# A minibinder against a Streptomyces SseB domain

A tryptophan set in a β-strand, with other aromatic rings nearby, is the landmark of this site on the SseB protein N-terminal domain-containing protein from Streptomyces. All structures and binding effects here are computed estimates, and none has been tested experimentally.

Target sequence: MRREFTALLGEFRRTAVLLPLSDDGLPLAGDFGGVRWLYTFSDEAALARFAAARGAADQEWAYERVLGARLLDAVAPALRVPCGMAVDVASPGDELLLPPISGVVPDAVAVDAGAYGEGNEQ

Starting binder, 78 residues: PSEEELTTFIVEKPDGTEVELTAKGFREYVEELVKKGDKDFYVLRVILPDGRIVKLIFVASLIVADIIFALVFGFDLN

Co-folded model of the target and the binder:
Amino acid sequence: MRREFTALLGEFRRTAVLLPLSDDGLPLAGDFGGVRWLYTFSDEAALARFAAARGAADQEWAYERVLGARLLDAVAPALRVPCGMAVDVASPGDELLLPPISGVVPDAVAVDAGAYGEGNEQ
Amino acid sequence: PSEEELTTFIVEKPDGTEVELTAKGFREYVEELVKKGDKDFYVLRVILPDGRIVKLIFVASLIVADIIFALVFGFDLN
């Protein structure tokens, strides 16, 4: 049964999360494992914990509120690189990583659906 | 002992039961799911050496497993 998967994904999709912007106005992101990870936060307190962990607690962060579904269905595909979501980083117990896989992002941009390699497990 | 040796991977199976694995065990578990052609979605909880728990969603794909390892051991979660 995929009970927790459906709940975790559904909650993210219906949440208007905070998407902090870097100084150039682009989404704050980290690149590792061949994937671009967008930092997203459930609320201002979560973003503040992240900022404090990074030594930036006194800075005002520019951010946008974006529906999680829009991030997965529209924003990630527009980046033209494999893109996942890193949710509530630096909030212990609440950290969730949504990789760019089929069922999470559209198949056209999912790493396991041939978007970036048709030789996956073949 | 390396960070990998001290990190615990807990996979929640589709039936709701859990299996506790080492990093090597998790990779082997995913390899076996791939061989079976498994198409289910899994929830993974990773317990880091400092006790932090990170939750991820994964599928039976070696590419996804490699992404998870790079994320867990290369991503600054502090």

Each design mutates the template, meaning the best binder so far, and is judged against it.

## The loops and the pairing strand

The first design, p.Phe41Pro, is predicted to bind worse. The binder's loop phenylalanine rests against target Phe5, Ile101, Ser102 and Gly103, whereas the proline variant cannot be placed reliably. Proline may force an unsuitable bend on this loop.

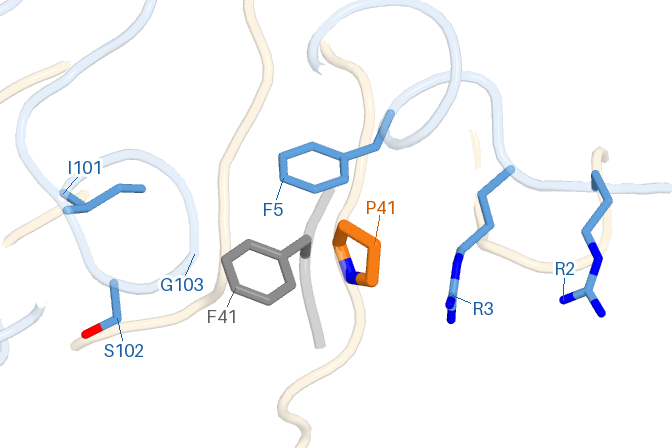
The p.Phe41Pro site, old side chain gray and new orange, with target residues including Phe5, Ile101 and Ser102 in blue. The close-ups each come from a single predicted structure, whose polar contacts are dashed; the discussion ignores those that don't recur across predictions.

With p.Leu62Lys, predicted binding is essentially unchanged, and the template stays. Neither side chain at this second-helix position engages the target steadily, although binder Ile67 and Leu71 lose some aromatic packing.

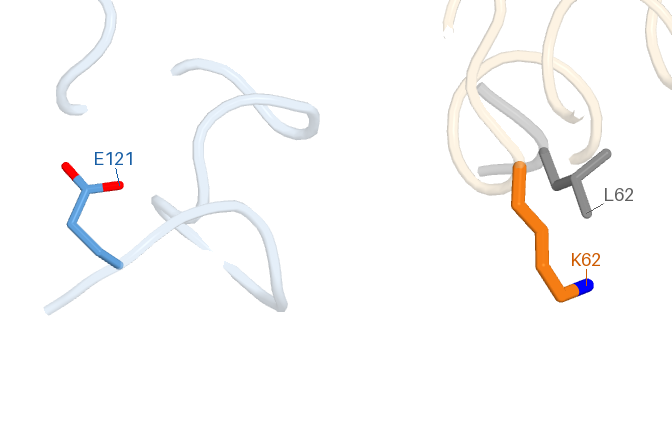
Mutation p.Leu62Lys beside target Glu121.

In the binder's fourth strand, p.Arg52Lys is expected to hurt. Arginine only grazes target Glu95, and lysine keeps the charge, yet the binding mode becomes uncertain. The contacts do not explain this.

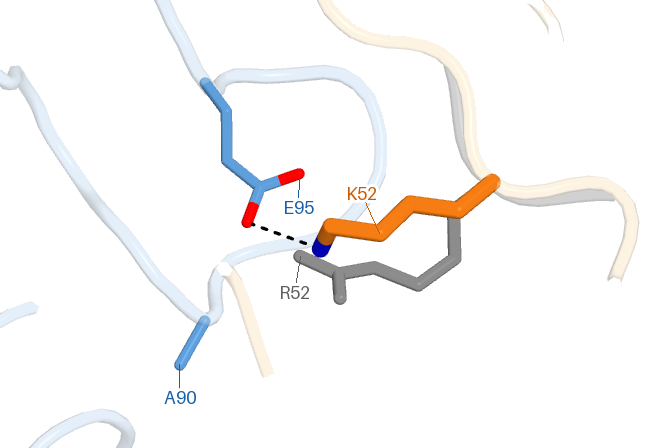
Mutation p.Arg52Lys with target Ala90 and Glu95.

The modelled interface deteriorates with p.Ser61Tyr. This loop serine just brushes target Asp112, and with tyrosine no dependable arrangement emerges. The ring may be too bulky here.

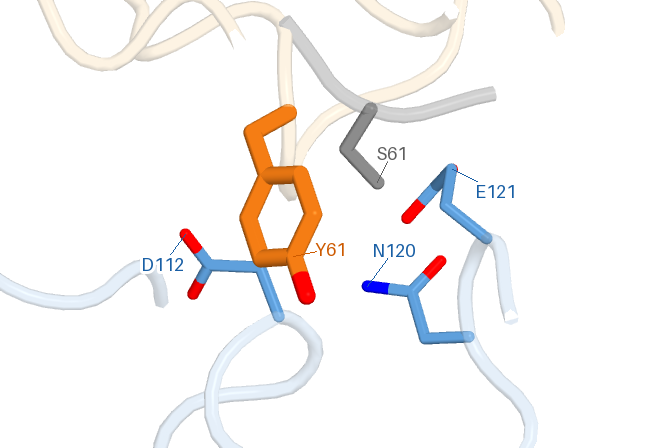
The p.Ser61Tyr variant laid onto the template's pose, near target Asp112, Asn120 and Glu121.

The pair p.Val59Pro/p.Leu71Val is predicted to destabilize the complex. In the template, loop residue Val59 meets target Ile101, while helical Leu71 lies against target Phe32, Trp37 and Leu97. The variant's placement is uncertain, and either mutation could be responsible.

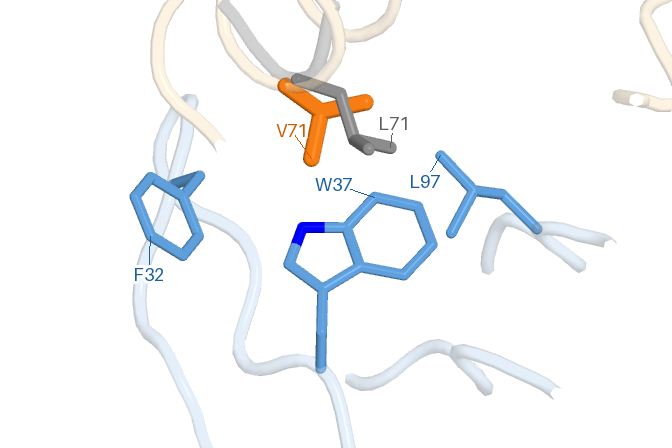
Mutation p.Leu71Val with target Phe32, Trp37 and Leu97.

Next, p.Lys55Phe is predicted to bind worse. Binder Lys55, in the fourth strand, makes backbone hydrogen bonds with target Glu95 and Leu97 and leans on Leu96. Phenylalanine leaves the docking unresolved, perhaps because a flexible cation better suits these partly acidic surroundings. The starting binder remains the template.

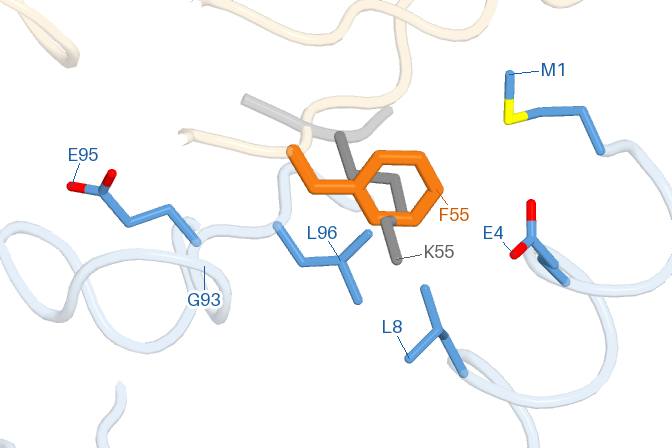
Mutation p.Lys55Phe among target Glu4, Leu8, Glu95 and Leu96.

## Around the aromatic patch

In the binder's C-terminal loop, p.Asp76Leu is expected to help, and it enters the template. A glancing contact with target Arg54 gives way to an equally light one with Leu97. A nonpolar side chain plausibly costs less to desolvate beside this hydrophobic surface, though such faint contacts are thin evidence.

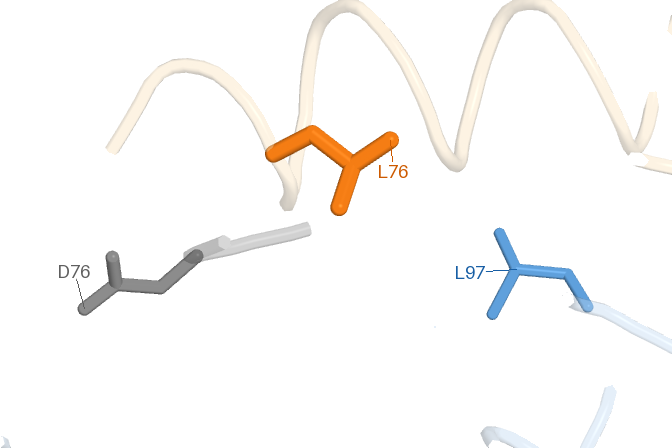
Mutation p.Asp76Leu near target Leu97, with the old binder laid onto the new pose.

The p.Ile67Thr design is predicted to bind far worse. From the binder's second helix, isoleucine covers target Val35 and Val111; with threonine there is no trustworthy pose. A shorter, hydroxyl-bearing side chain is probably a poor partner for these valines.

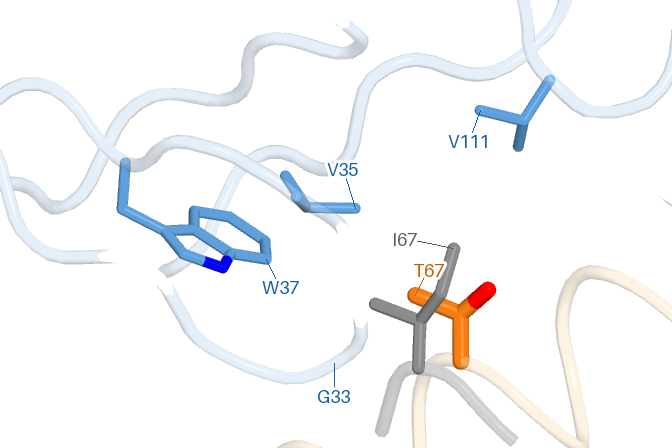
Mutation p.Ile67Thr facing target Val35, Trp37 and Val111.

With p.Phe75Gly the modelled interface improves, giving a new template. The loop phenylalanine lies against target Phe32 and Tyr39, while glycine hardly reaches Phe32. Neighbouring binder Leu76, however, now settles against target Phe32 and Trp37 and hydrogen-bonds through its backbone to Arg54. Removing the ring seems to give the tail room or flexibility to seat that leucine.

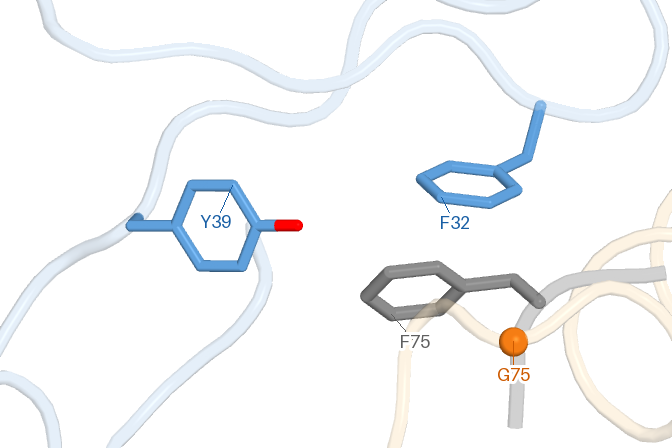
Mutation p.Phe75Gly beside target Phe32 and Tyr39.

## The target's N-terminal helix and the flanking loops

Together, p.Glu12Leu/p.Val43Gly are expected to hurt. In the binder's first strand, Leu12 removes a like-charge approach to target Glu4 and touches Phe5. In its third, Gly43 gives up valine's packing against target Glu4 and Leu8. Binder Phe41 also loses target Phe5, and binder Ile57 its backbone bond to Leu97. Glycine may loosen the sheet enough to outweigh any electrostatic relief, but the mutations are not tested separately.

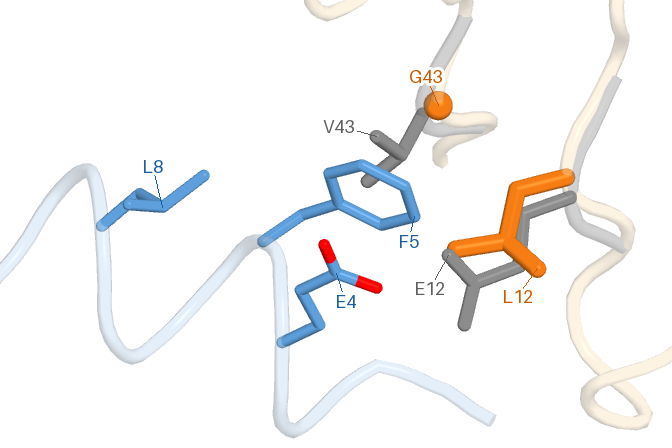
Mutations p.Glu12Leu/p.Val43Gly with target Glu4, Phe5 and Leu8.

The fourth-strand mutation p.Ile57Leu is predicted to stabilize the complex greatly and is carried forward. Leucine keeps the backbone bond to target Leu97 and the packing against Phe5 and Leu98, and also reaches Leu8, Leu9 and Val104. Binder Phe41 and Ile67 shed some packing. I suspect that isoleucine's β-branched shape fits awkwardly between the target's helix and strand.

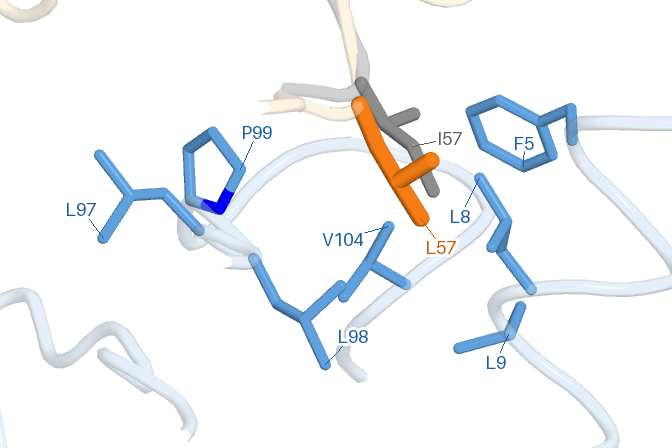
Mutation p.Ile57Leu among target Phe5, Leu8, Leu9, Leu98 and Val104.

In the second helix, p.Ile63Lys makes no appreciable difference to predicted binding and is not retained. Lysine preserves the contact with target Val111, presumably through its methylenes, and adds a hydrogen bond to the backbone of target Tyr116, with no evident net benefit.

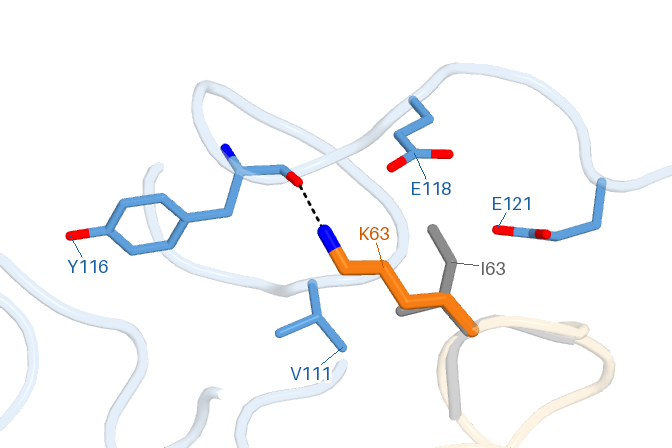
Mutation p.Ile63Lys near target Val111 and Tyr116.

The design p.Phe41Lys/p.Leu56Ile is predicted to bind better and becomes the template. Binder Lys41 still touches target Phe5, trading the contact with Gly103 for a hydrogen bond to Ser102. On the fourth strand, Ile56 keeps target Leu97 and adds Pro99. The gain could come from the polar bond, the wider packing, or both.

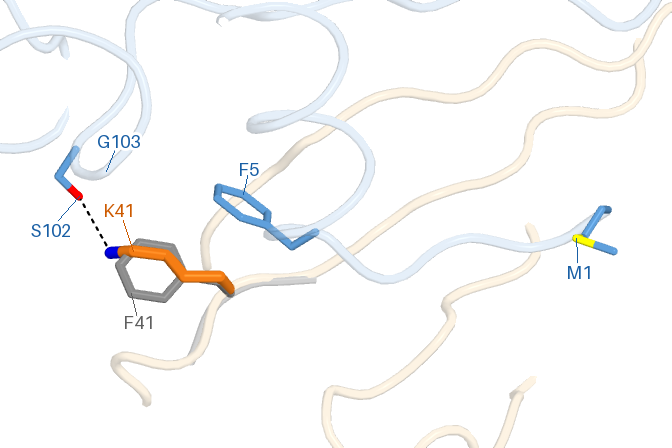
Mutation p.Phe41Lys with target Phe5, Ser102 and Gly103.

## The tryptophan and the charged rim

Mutation p.Leu71Ala is expected to help and joins the template. Leucine spans target Trp37 and Leu97, while alanine retains only Trp37. Binder Leu76 now reaches target Ala86 and Leu97, as binder Val54 lets go of the latter. The helix and tail apparently compete for space, so a smaller helical residue lets the tail sit deeper.

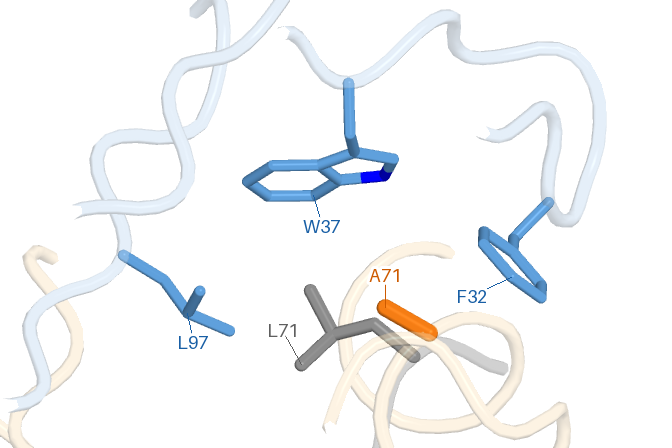
Mutation p.Leu71Ala facing target Phe32, Trp37 and Leu97.

Predicted binding holds level with p.Arg45Lys, so the template keeps arginine. The third-strand salt bridge to target Glu4 disappears, as does the backbone bond from binder Asn78 to target Arg54. Exposed salt bridges often contribute little, which may apply here.

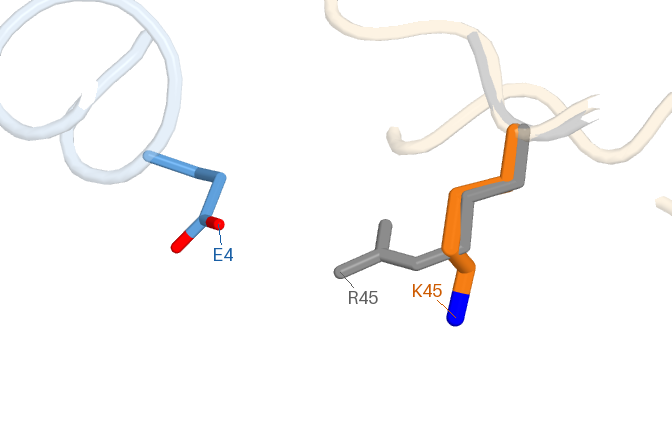
Mutation p.Arg45Lys opposite target Glu4.

Under p.Arg45Val/p.Ala71Trp the modelled interface deteriorates. Binder Trp71 extends beyond target Trp37 to Phe32, Tyr39, Ala86, Val89 and Leu97, but binder Leu76 loses Trp37 and a backbone bond to Tyr39. The salt bridges from binder Arg45 to target Glu4 and binder Asp40 to target Arg2 also go. Since losing the Glu4 bridge is tolerated with lysine, crowding of the tail is a reasonable suspect, although valine may contribute.

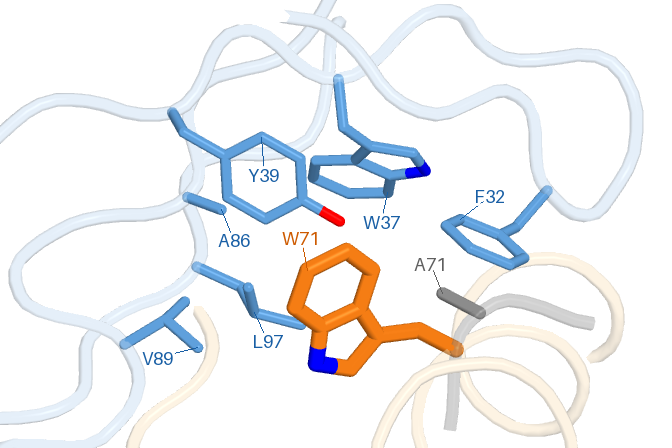
Mutation p.Ala71Trp among target Phe32, Trp37, Tyr39 and Leu97.

## From the outer helix to the central strand and loop

In the binder's first helix, p.Arg27Lys is predicted to be neutral, leaving the template as it is. The charge is conserved, and neither residue makes lasting contact with the target.

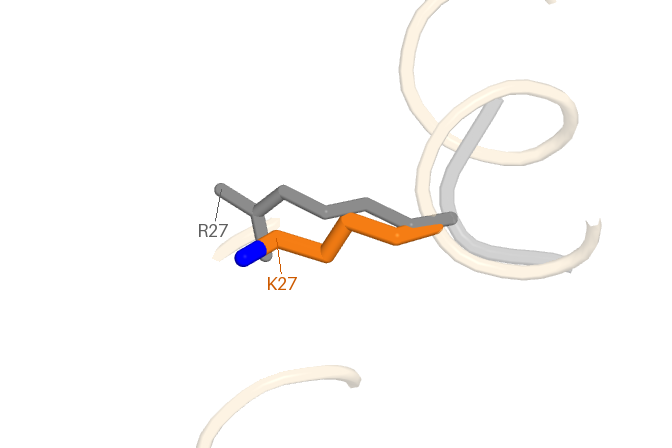
Mutation p.Arg27Lys, with no target residue close enough to draw.

The p.Leu57Pro design is expected to bind about as well as the template and is not adopted. Lacking an amide hydrogen, proline loses the backbone bond to target Leu97. It also loses target Leu8 but keeps Phe5, Leu96 and Leu98. Neighbours may compensate, as binder Val54 picks up target Leu97 and binder Lys55 picks up Leu8.

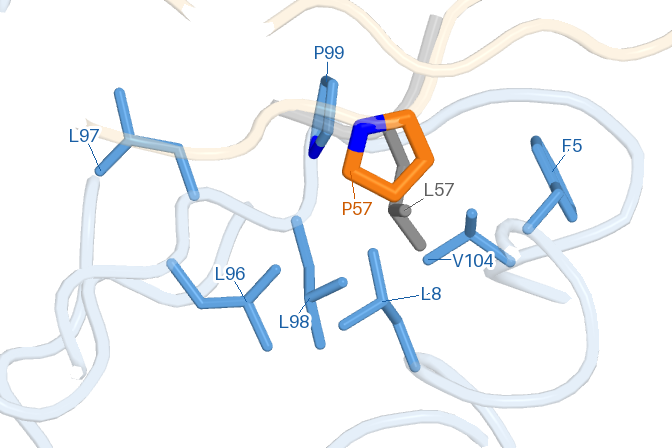
Mutation p.Leu57Pro with target Phe5, Leu8, Leu96, Leu97 and Leu98.

With p.Lys41His the modelled interface is much the same, and lysine stays. Both residues rest on target Phe5 and hydrogen-bond to the backbone of Ser102, so they appear to do the same job.

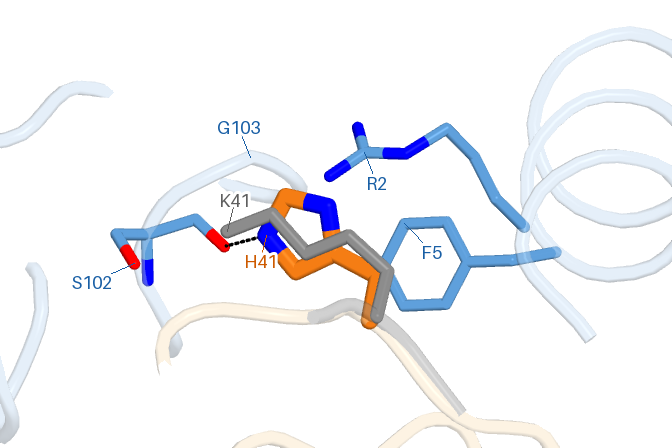
Mutation p.Lys41His beside target Phe5 and Ser102.

## The whole interface

The best design carries p.Phe41Lys/p.Leu56Ile/p.Ile57Leu/p.Leu71Ala/p.Phe75Gly/p.Asp76Leu and is predicted to bind far better than the start, with a confidently modelled interface.

Its sequence: PSEEELTTFIVEKPDGTEVELTAKGFREYVEELVKKGDKDKYVLRVILPDGRIVKILFVASLIVADIIFAAVFGGLLN

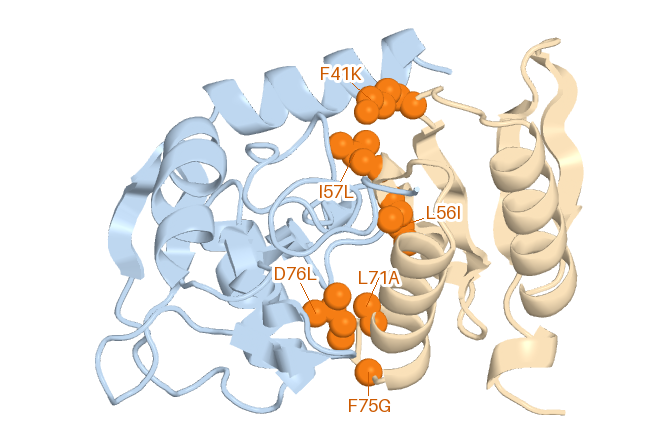
The final complex, target pale blue and binder pale orange, with side chains that differ from the start as orange spheres.

The predictions favor a binder strand that pairs with the backbone of target Glu95 and Leu97 through positions 55 and 57. Lysine suits 55, where it also forms a salt bridge with target Glu4. At 57, leucine is much preferred to isoleucine against target Phe5, Leu8 and Leu98, and proline is tolerated. Nearby, binder Val43 covers the target helix, and position 41 accepts lysine or histidine, which combine packing with a hydrogen bond.

Around target Trp37, the models favor leucine at binder position 76, with small residues at 71 and 75 that seem to leave it room. Binder position 67 is best kept hydrophobic against target Val35 and Val111. The predictions argue against threonine there, proline at 41, lysine at 52, and aromatic rings at 55 or 61. Less certainly, because each comes paired with another mutation, they discourage glycine at 43, proline at 59 and tryptophan at 71.